Substitutions in a nanobody designed against a bacterial endonuclease

The starting design is a nanobody that sets all three CDR loops against an endonuclease from the candidate phyla of bacteria, or possibly one domain of it. All structures and binding effects described here are computed, and none are measured. Residues are numbered sequentially along each chain, not by an antibody scheme.

Target sequence: MYYVYVIKSVGEDWYYVGLTNNVNKRLHQHNLAQSTSTKAHSPFKLIYSKSFTDRMSARDYEKFLKIHSNKEKLIKSLQIAEVAKW

Starting design: EVQLLESGGGLVQPGGSLRLSCAASGRGSIFIIQAWFRQAPGKERELVSEIDVLDFIRYADSVKGRFTISRDNSKNTLYLQMNSLKPEDTAVYYCNASPWRSGEEYKYWGQGTLVTVSS

The two are predicted to dock like this:
Amino acid sequence: MYYVYVIKSVGEDWYYVGLTNNVNKRLHQHNLAQSTSTKAHSPFKLIYSKSFTDRMSARDYEKFLKIHSNKEKLIKSLQIAEVAKW
Amino acid sequence: EVQLLESGGGLVQPGGSLRLSCAASGRGSIFIIQAWFRQAPGKERELVSEIDVLDFIRYADSVKGRFTISRDNSKNTLYLQMNSLKPEDTAVYYCNASPWRSGEEYKYWGQGTLVTVSS
């Protein structure tokens, strides 16, 4: 099982999209500042994940979500859904 | 509270077509994931198709090329166009919607609409 995930920096308006087979382990690595690409923005929380049965499908979705307009649309939708939940 | 109401089910011959609709109503009808599930007699409920807020679409292998999911946000309605229907497509079809994805199961369900494919 493969996951495309989005994490948000707790202290700033900064987001990262990744692909992993273990979201919990990967989030822990980010929060231990063990990833050079995200170290400056730790700590993080998980805000989105999507599961895939094969790696190529996950990779295609990761590429799709890394397109700036798609990423921004998802982030805005998650913010609106969070407000509506309350 | 969100309410989902399916329509468009019925009896159809093999090779026929049906279009299912799912109208959403209620406060906060903003969905990250919308989906169609089905349950045949004696079987577990299965995902047929889903569409996310970015219009990224997935299909079960058994329906690829025959079924098309779509939605009209101006009408708060999700659709499933079912072509080339087979007897094995006979099931109760359920609409489903989720306002978030992280750690959440699919939250809102309709009551279902029956599709019967028979000679």
């Amino acid at each position: 099982m493969y996951y495309v995930y989005v994490i948000k920096s707790v202290g700033e308006d900064w987001y990262y999209v990744g692909l992993t087979n273990n979201v919990n382990k990967r989030l822990h690595q980010h929060n231990l500042a063990q990833s050079t690409s995200t170290k400056a923005h730790s700590p993080f929380k998980l805000i989105y994940s999507k599961s895939f049965t094969d790696r190529m499908s996950a990779r295609d979705y990761e590429k799709f979500l890394k397109i700036h307009s798609n990423k921004e649309k998802l982030i805005k939708s998650l913010q609106i859904a969070e407000v509506a939940k309350w | 509270e969100v309410q989902l109401l399916e329509s468009g089910g019925g009896l159809v011959q093999p090779g026929g077509s049906l279009r299912l609709s799912c109208a959403a109503s209620g406060r906060g009808s903003i969905f990250i994931i919308q989906a169609w599930f089905r349950q045949a007699p004696g079987k577990e409920r299965e995902l047929v198709s889903e569409i996310d807020v970015l219009d990224f679409i997935r299909y079960a292998d058994s329906v690829k090329g025959r079924f098309t999911i779509s939605r009209d946000n101006s009408k708060n309605t999700l659709y499933l166009q079912m072509n080339s229907l087979k007897p094995e497509d006979t099931a109760v079809y359920y609409c489903n919607a989720s306002p978030w994805r992280s750690g959440e199961e699919y939250k809102y369900w309709g009551q279902g609409t029956l599709v019967t494919v028979s000679s």

In CDR1, the binder's Ile30 and Ile32 rest on the target's helical stretch from Ser77 to Ala81. In CDR2, the binder's Leu54 and Phe56 lie against other helical residues around target Phe64, while its Glu50 and Asp52 form salt bridges with Lys50 on a target strand. In CDR3, the binder's Trp100 meets target Lys85, and its Arg101 lies along the strand. Every substitution below is in the binder, and each candidate is compared with the baseline, the best design up to that point.

1. The binder's Glu50 pairs with target Lys50. Is the interaction with the target likely to be reinforced by changing glutamate 50 to tyrosine? Prediction: No, it is likely to be badly undermined. No reliable bound arrangement emerges. A bulky, neutral ring cannot form the salt bridge, which probably helps to position CDR2.

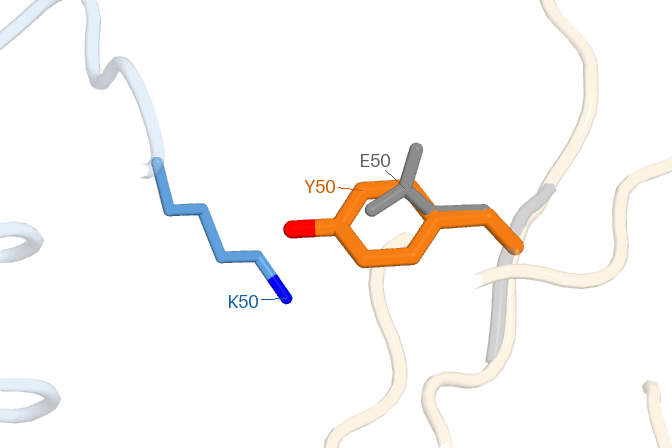
Glutamate 50 to tyrosine beside target Lys50, with the old side chain gray, the new one orange and the target blue, as in the other close-ups. Dashes in these pictures mark polar contacts in a single prediction; the text counts only contacts that most of the models share.

2. Gly28 in CDR1 only grazes target Ala84. Does changing glycine 28 to proline hurt predicted binding? Prediction: No, it helps, and this candidate becomes the baseline. Pro28 has no consistent contact with the target, but the binder's Ile30 now reaches target Ser77 and Ala81. Proline restricts the backbone, so it may hold the loop in a shape that presents Ile30 well.

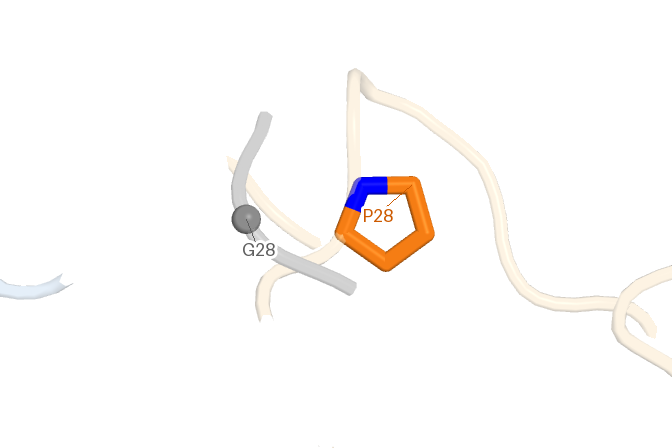
Glycine 28 to proline, with no target residue near enough to draw.

3. The binder's Ile32 nestles against target Ser77, Leu78 and Ala81. Does changing isoleucine 32 to serine enhance modelled affinity over the baseline? Prediction: No, it is greatly diminished, and the binder cannot be placed with confidence. A small polar side chain presumably leaves this mostly nonpolar patch unfilled.

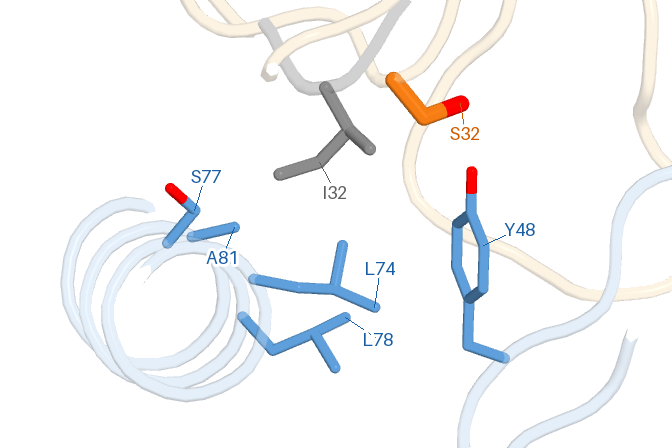
Isoleucine 32 to serine, with target Tyr48, Leu74, Ser77, Leu78 and Ala81.

4. The binder's Leu54 sits among target Phe64, Asn70, Lys73 and Leu74. If we change leucine 54 to glycine, should we expect to lose affinity? Prediction: Yes, affinity falls steeply, and no dependable complex is found. Removing the side chain probably empties a pocket lined by an aromatic ring, a leucine and the hydrocarbon stem of a lysine.

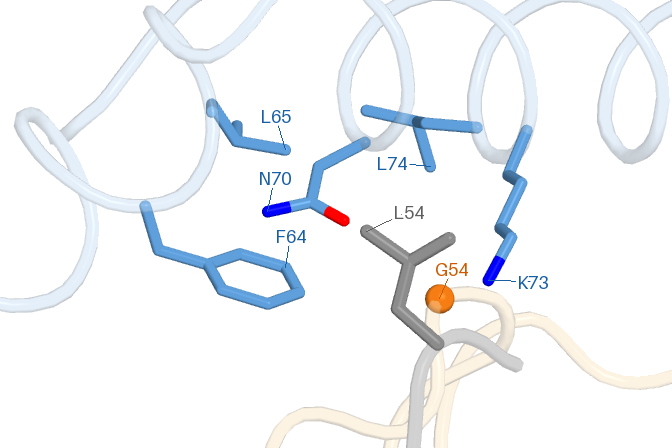
Leucine 54 to glycine, with target Phe64, Leu65, Asn70, Lys73 and Leu74.

5. The binder's Arg58 hydrogen-bonds to the backbone of target Ser51, although it lies near target Lys50, another positive charge. Does changing arginine 58 to isoleucine leave predicted affinity intact? Prediction: No, affinity drops. Ile58 touches target Phe52 but cannot make the hydrogen bond, and the binder's Asp52 loses its salt bridge to target Lys50. These polar links seem to be worth more than relief from the repulsion.

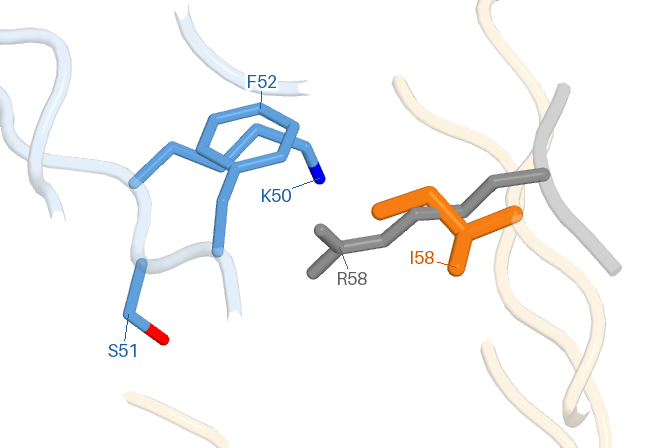
Arginine 58 to isoleucine, with target Lys50, Ser51 and Phe52.

6. The baseline still has Arg58 bonded to the backbone of target Ser51. Is the variant with arginine 58 changed to lysine predicted to be the better binder? Prediction: No, it is far worse, with no trustworthy placement on the target. Positive charge alone is apparently not enough. Lysine may keep the repulsion from target Lys50 while lacking the reach and hydrogen-bonding geometry of arginine.

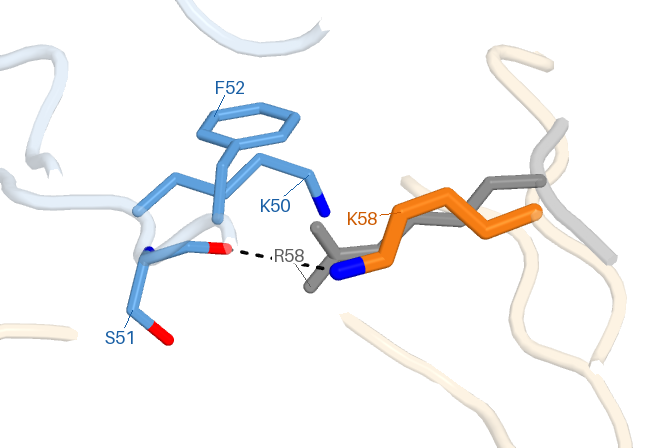
Arginine 58 to lysine, with target Lys50, Ser51 and Phe52.

7. The binder's Ile32 covers target Ser77, Leu78 and Ala81. Is the interaction likely to be reinforced by changing isoleucine 32 to threonine? Prediction: No, it is likely to be severely weakened, and the binding mode becomes uncertain. Threonine branches like isoleucine but is shorter and carries a hydroxyl, so branching alone does not appear to satisfy this patch.

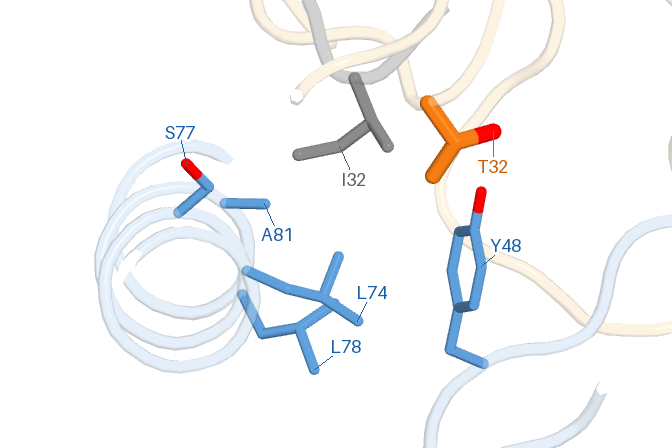
Isoleucine 32 to threonine, with target Tyr48, Leu74, Ser77, Leu78 and Ala81.

8. The binder's Phe56 leans on target Tyr61 and Phe64. Does changing phenylalanine 56 to tryptophan hurt predicted binding? Prediction: No, it helps, and Trp56 joins Pro28 in the baseline. The new residue keeps both aromatic neighbours and extends to target Asp60. Its larger ring system probably covers more of this helix face.

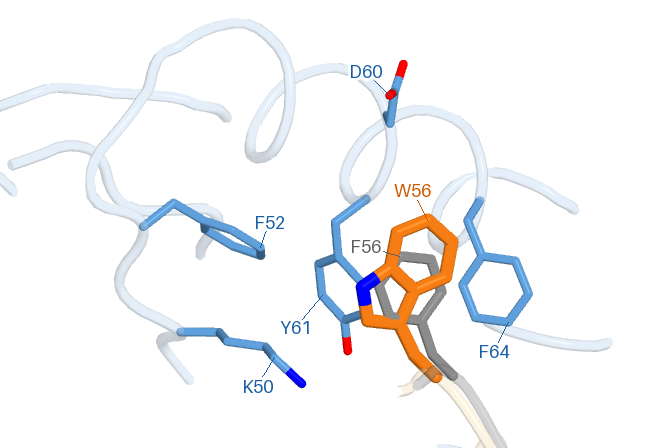
Phenylalanine 56 to tryptophan, with target Asp60, Tyr61 and Phe64 among the neighbours.

9. Phe31 in CDR1 has no lasting contact with the target. Does changing phenylalanine 31 to valine enhance modelled affinity? Prediction: No, affinity is comparable, and the baseline keeps Phe31. Val31 meets target Trp86 at the end of the chain, but this seemingly peripheral contact brings no clear benefit.

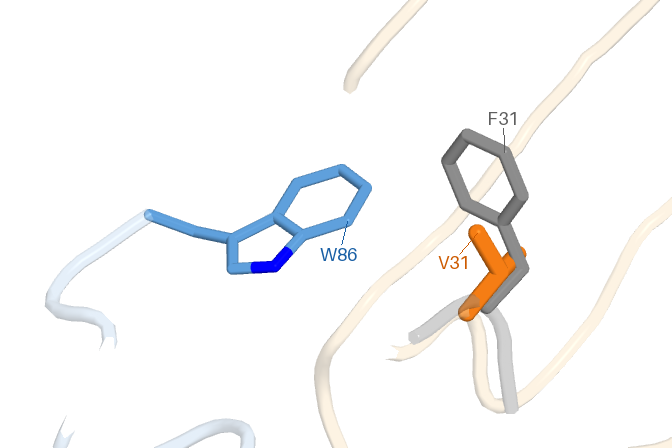
Phenylalanine 31 to valine, with target Trp86.

10. In the present baseline, Ile32 touches target Tyr48 as well as Ser77, Leu78 and Ala81. If we change isoleucine 32 to valine, should we expect to lose affinity? Prediction: Yes, affinity falls sharply. Val32 keeps only target Tyr48, and the binder's Ile30 parts from target Ser77. Valine is nonpolar and just one carbon smaller, which suggests that reach matters here, in keeping with the serine and threonine results.

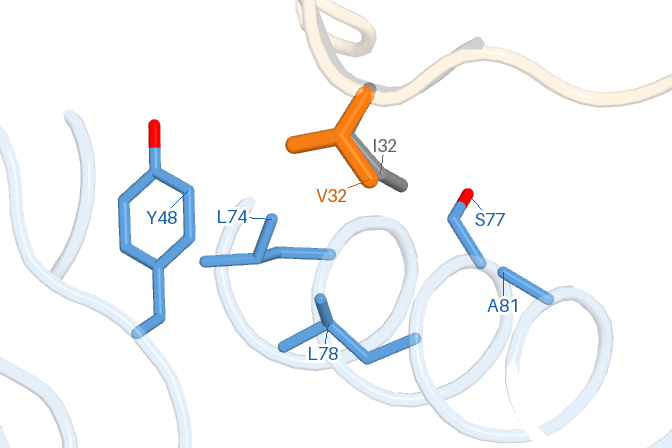
Isoleucine 32 to valine, with target Tyr48, Leu74, Ser77, Leu78 and Ala81.

11. The binder's Leu54 lies between target Phe64 and Leu74, with Asn70 and Lys73 alongside. Does changing leucine 54 to glutamate leave predicted affinity intact? Prediction: No, it drops a long way, and no convincing complex forms. Despite the nearby lysine, burying a carboxylate is probably costly. Like the glycine result, this points to a need for nonpolar bulk.

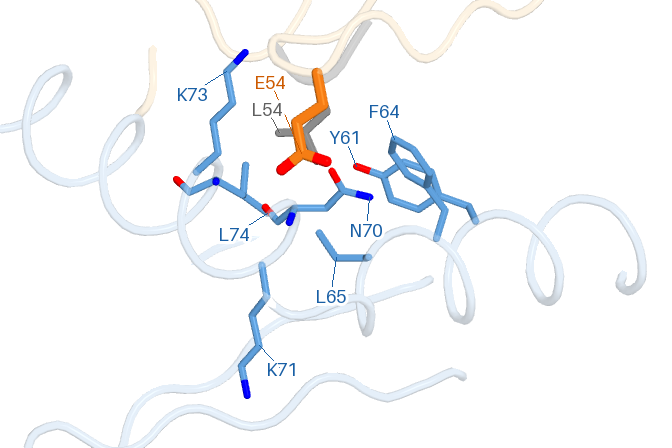
Leucine 54 to glutamate, with target Phe64, Asn70, Lys73 and Leu74 among the neighbours.

12. In the baseline, Ile30 touches target Ser77 and Ile80, Trp56 spans target Asp60, Tyr61 and Phe64, and Arg101 now lies against the similarly charged target Lys85. Is a variant changing isoleucine 30 to serine, tryptophan 56 to tyrosine and arginine 101 to leucine predicted to be the better binder? Prediction: No, it is worse. Ser30 loses hold of the target, Tyr56 gives up target Asp60, and Leu101 settles on target Tyr48. Reduced helix coverage is a plausible cause, but the three effects cannot be separated.

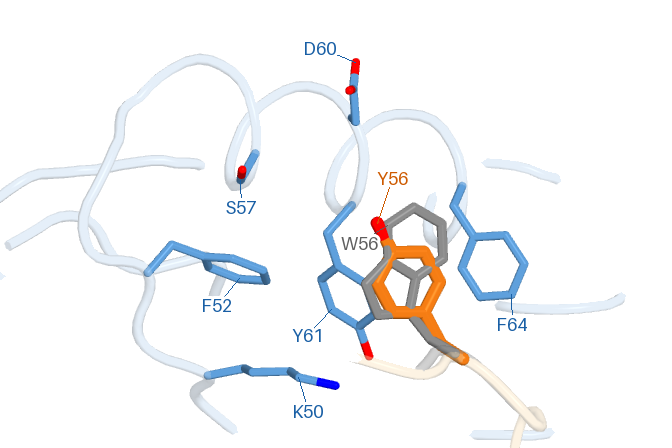
Tryptophan 56 to tyrosine, with target Asp60, Tyr61 and Phe64 among the neighbours.

13. The binder's Leu54 and Trp56 flank target Phe64, while its Trp100 now touches target Tyr48, Ser49 and Leu78 and hydrogen-bonds to the backbone of target Ile47. Is the interaction likely to be reinforced by changing leucine 54 to glycine, tryptophan 56 to valine and tryptophan 100 to serine? Prediction: No, it is likely to be heavily undermined, and the binder has no well-defined position. Gly54 was already very damaging alone, so this says little about the two tryptophans.

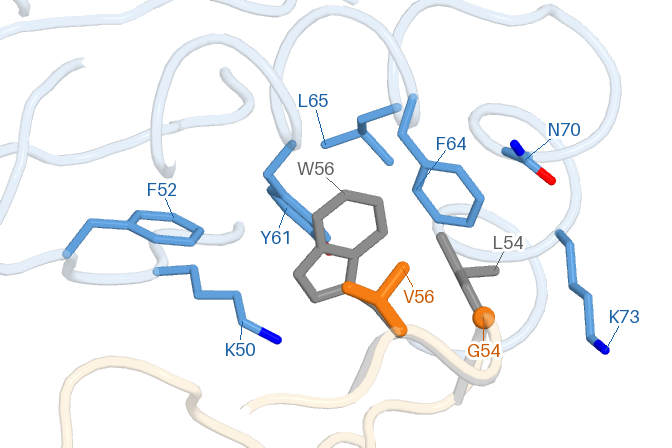
Leucine 54 to glycine and tryptophan 56 to valine, with target Tyr61, Phe64, Asn70 and Lys73 among the neighbours.

14. The binder's Phe31 and Ile33 have no regular target partners, while its Trp56 covers target Asp60, Tyr61 and Phe64. Does changing phenylalanine 31 to valine, isoleucine 33 to threonine and tryptophan 56 to tyrosine hurt predicted binding? Prediction: Yes, it hurts. Val31 finds no stable partner, Thr33 merely brushes target Lys50, and Tyr56 falls short of target Asp60. Val31 alone made little difference, so suspicion falls on the other two substitutions or on the combination.

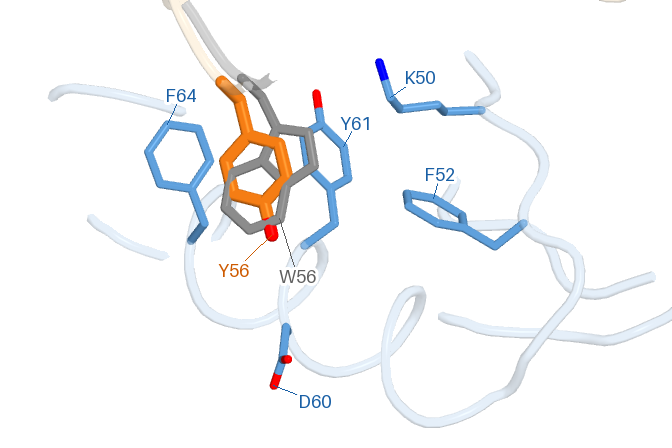
Tryptophan 56 to tyrosine, shown with target Lys50, Phe52, Asp60, Tyr61 and Phe64.

15. The binder's Ile32 contacts target Tyr48, Ser77, Leu78 and Ala81, its Trp56 lies over target Asp60, Tyr61 and Phe64, and its Glu104 has no persistent partner on the target. Does changing isoleucine 32 to methionine, tryptophan 56 to tyrosine and glutamate 104 to arginine enhance modelled affinity? Prediction: Yes, it is greatly enhanced, and all three substitutions enter the baseline. Met32 trades target Ala81 for Leu74, Tyr56 keeps target Tyr61 and Phe64, and Arg104 stays unengaged. The binder's Pro28, Ile33 and Arg58 gain contact with target Trp86, Lys50 and Phe52, respectively, while its Ile30 and Val53 leave target Ser77. The longer, flexible methionine may seat the binder better, but no substitution can be credited individually.

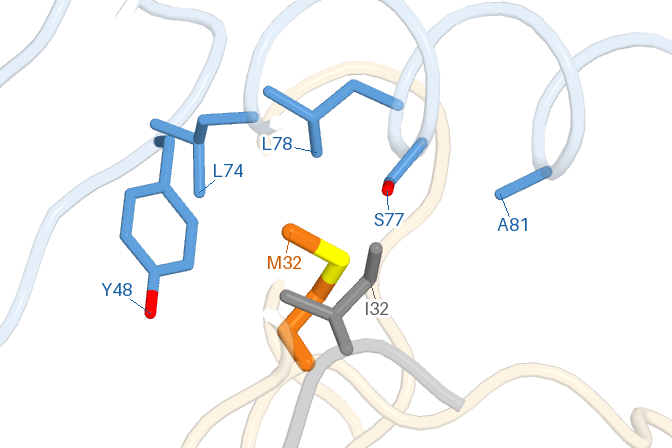
Isoleucine 32 to methionine, with target Tyr48, Leu74, Ser77, Leu78 and Ala81.

16. The binder's Arg101 now hydrogen-bonds to the backbone of target Ala81 and Ala84 and rests against target Glu82 and Trp86. If we change arginine 101 to tyrosine, should we expect to lose affinity? Prediction: Yes, affinity falls. Tyr101 touches only target Ala81, which the binder's Ile30 also reaches, and the binder's Pro28, Pro99 and Tyr106 all lose target Trp86. Arginine's hydrogen bonds may hold the target's tail where these residues can meet it.

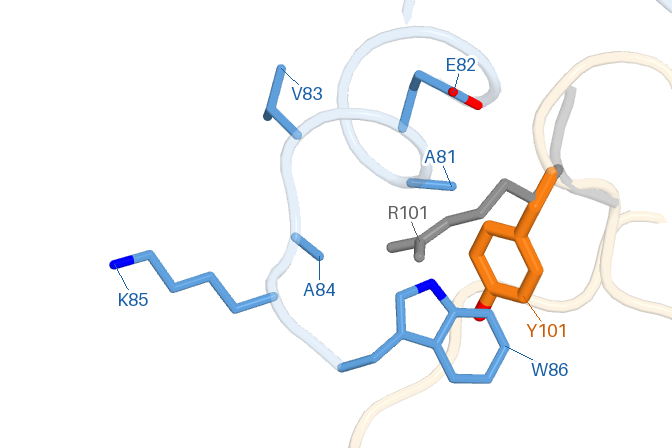
Arginine 101 to tyrosine, with the target stretch from Ala81 to Trp86.

17. The binder's Asp52 pairs with target Lys50 and hydrogen-bonds to target Tyr61, its Trp100 lies along target Ile47 to Ser49, and its Arg101 holds the target's tail. Does changing aspartate 52 to tryptophan, tryptophan 100 to isoleucine and arginine 101 to tyrosine leave predicted affinity intact? Prediction: No, it drops severely, leaving no credible bound structure. Tyr101 alone did less harm, so losing the carboxylate, the large ring or both probably adds to the damage.

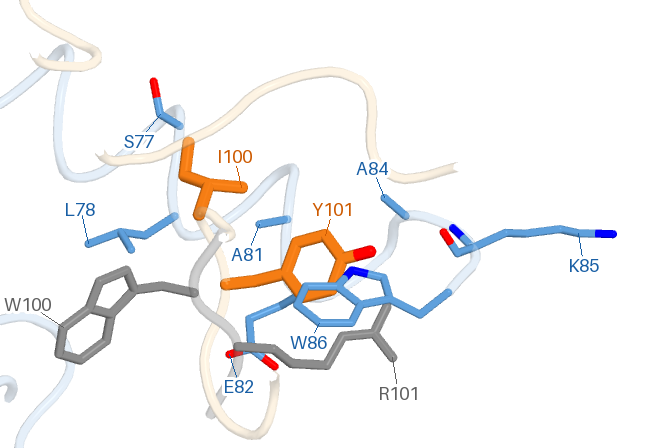
Tryptophan 100 to isoleucine and arginine 101 to tyrosine, with target Leu78, Ala81, Glu82 and Trp86 among the neighbours.

18. The binder's Met32 sits among target Tyr48, Leu74, Ser77 and Leu78, its Glu50 pairs with target Lys50, and its Gly103 skims target Leu46 and Ile47. Is a variant changing methionine 32 to tyrosine, glutamate 50 to aspartate and glycine 103 to valine predicted to be the better binder? Prediction: No, it is far worse. Tyr32 hydrogen-bonds to the backbone of target Ser77 and touches target Leu78 and Ala81, but loses target Tyr48 and Leu74. Asp50 makes no salt bridge, and Val103 only grazes target Ser49. The binder's Trp100 swaps target Tyr48 for Ala81, and its Arg27 and Pro28 release the target's tail. The shorter acid and the rigid ring are both plausible causes.

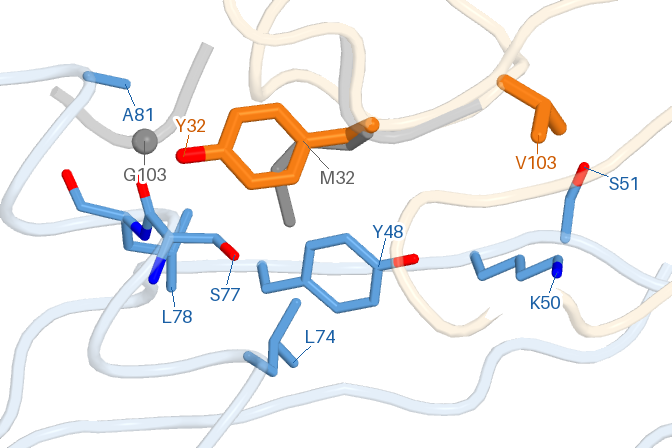
Methionine 32 to tyrosine and glycine 103 to valine, with target Tyr48, Lys50, Leu74, Ser77 and Leu78 among the neighbours.

The best design overall is candidate 15, which is predicted to bind far better than the start and has a confidently modelled interface. It differs from the starting design by Pro28, Met32, Tyr56 and Arg104.

Final design: EVQLLESGGGLVQPGGSLRLSCAASGRPSIFMIQAWFRQAPGKERELVSEIDVLDYIRYADSVKGRFTISRDNSKNTLYLQMNSLKPEDTAVYYCNASPWRSGREYKYWGQGTLVTVSS

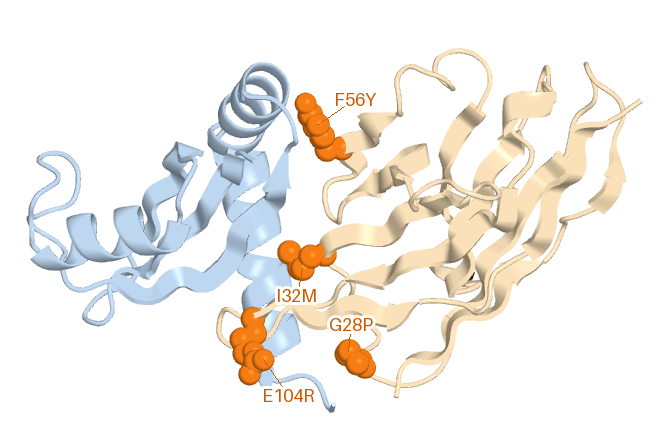
The whole final complex, with the target pale blue, the binder pale orange and the side chains that differ from the start as orange spheres.

The predictions favor nonpolar side chains with enough reach on the target's helices. Binder position 32 needs isoleucine or, as in the best combination, methionine to fill the patch around target Tyr48, Ser77 and Leu78. Binder position 54 suits leucine beside target Phe64 and Leu74. Binder position 56 suits an aromatic ring against target Tyr61 and Phe64: tryptophan improves on phenylalanine, while tyrosine appears in both better and worse combinations.

Around the target's strands, the predictions favor keeping the binder's Glu50 and Asp52 paired with target Lys50, and its Arg58 bonded to the backbone of target Ser51. At the target's tail, they favor the binder's Arg101, with Pro28 apparently shaping CDR1 nearby. The binder's Trp100 covers target Ile47 to Ser49, though its contribution is never tested alone.

The changes predicted to weaken binding, and so to be avoided, are short side chains at binder position 32, glycine or glutamate at 54, loss of the salt bridge at 50, isoleucine or even lysine at 58, and tyrosine at 101.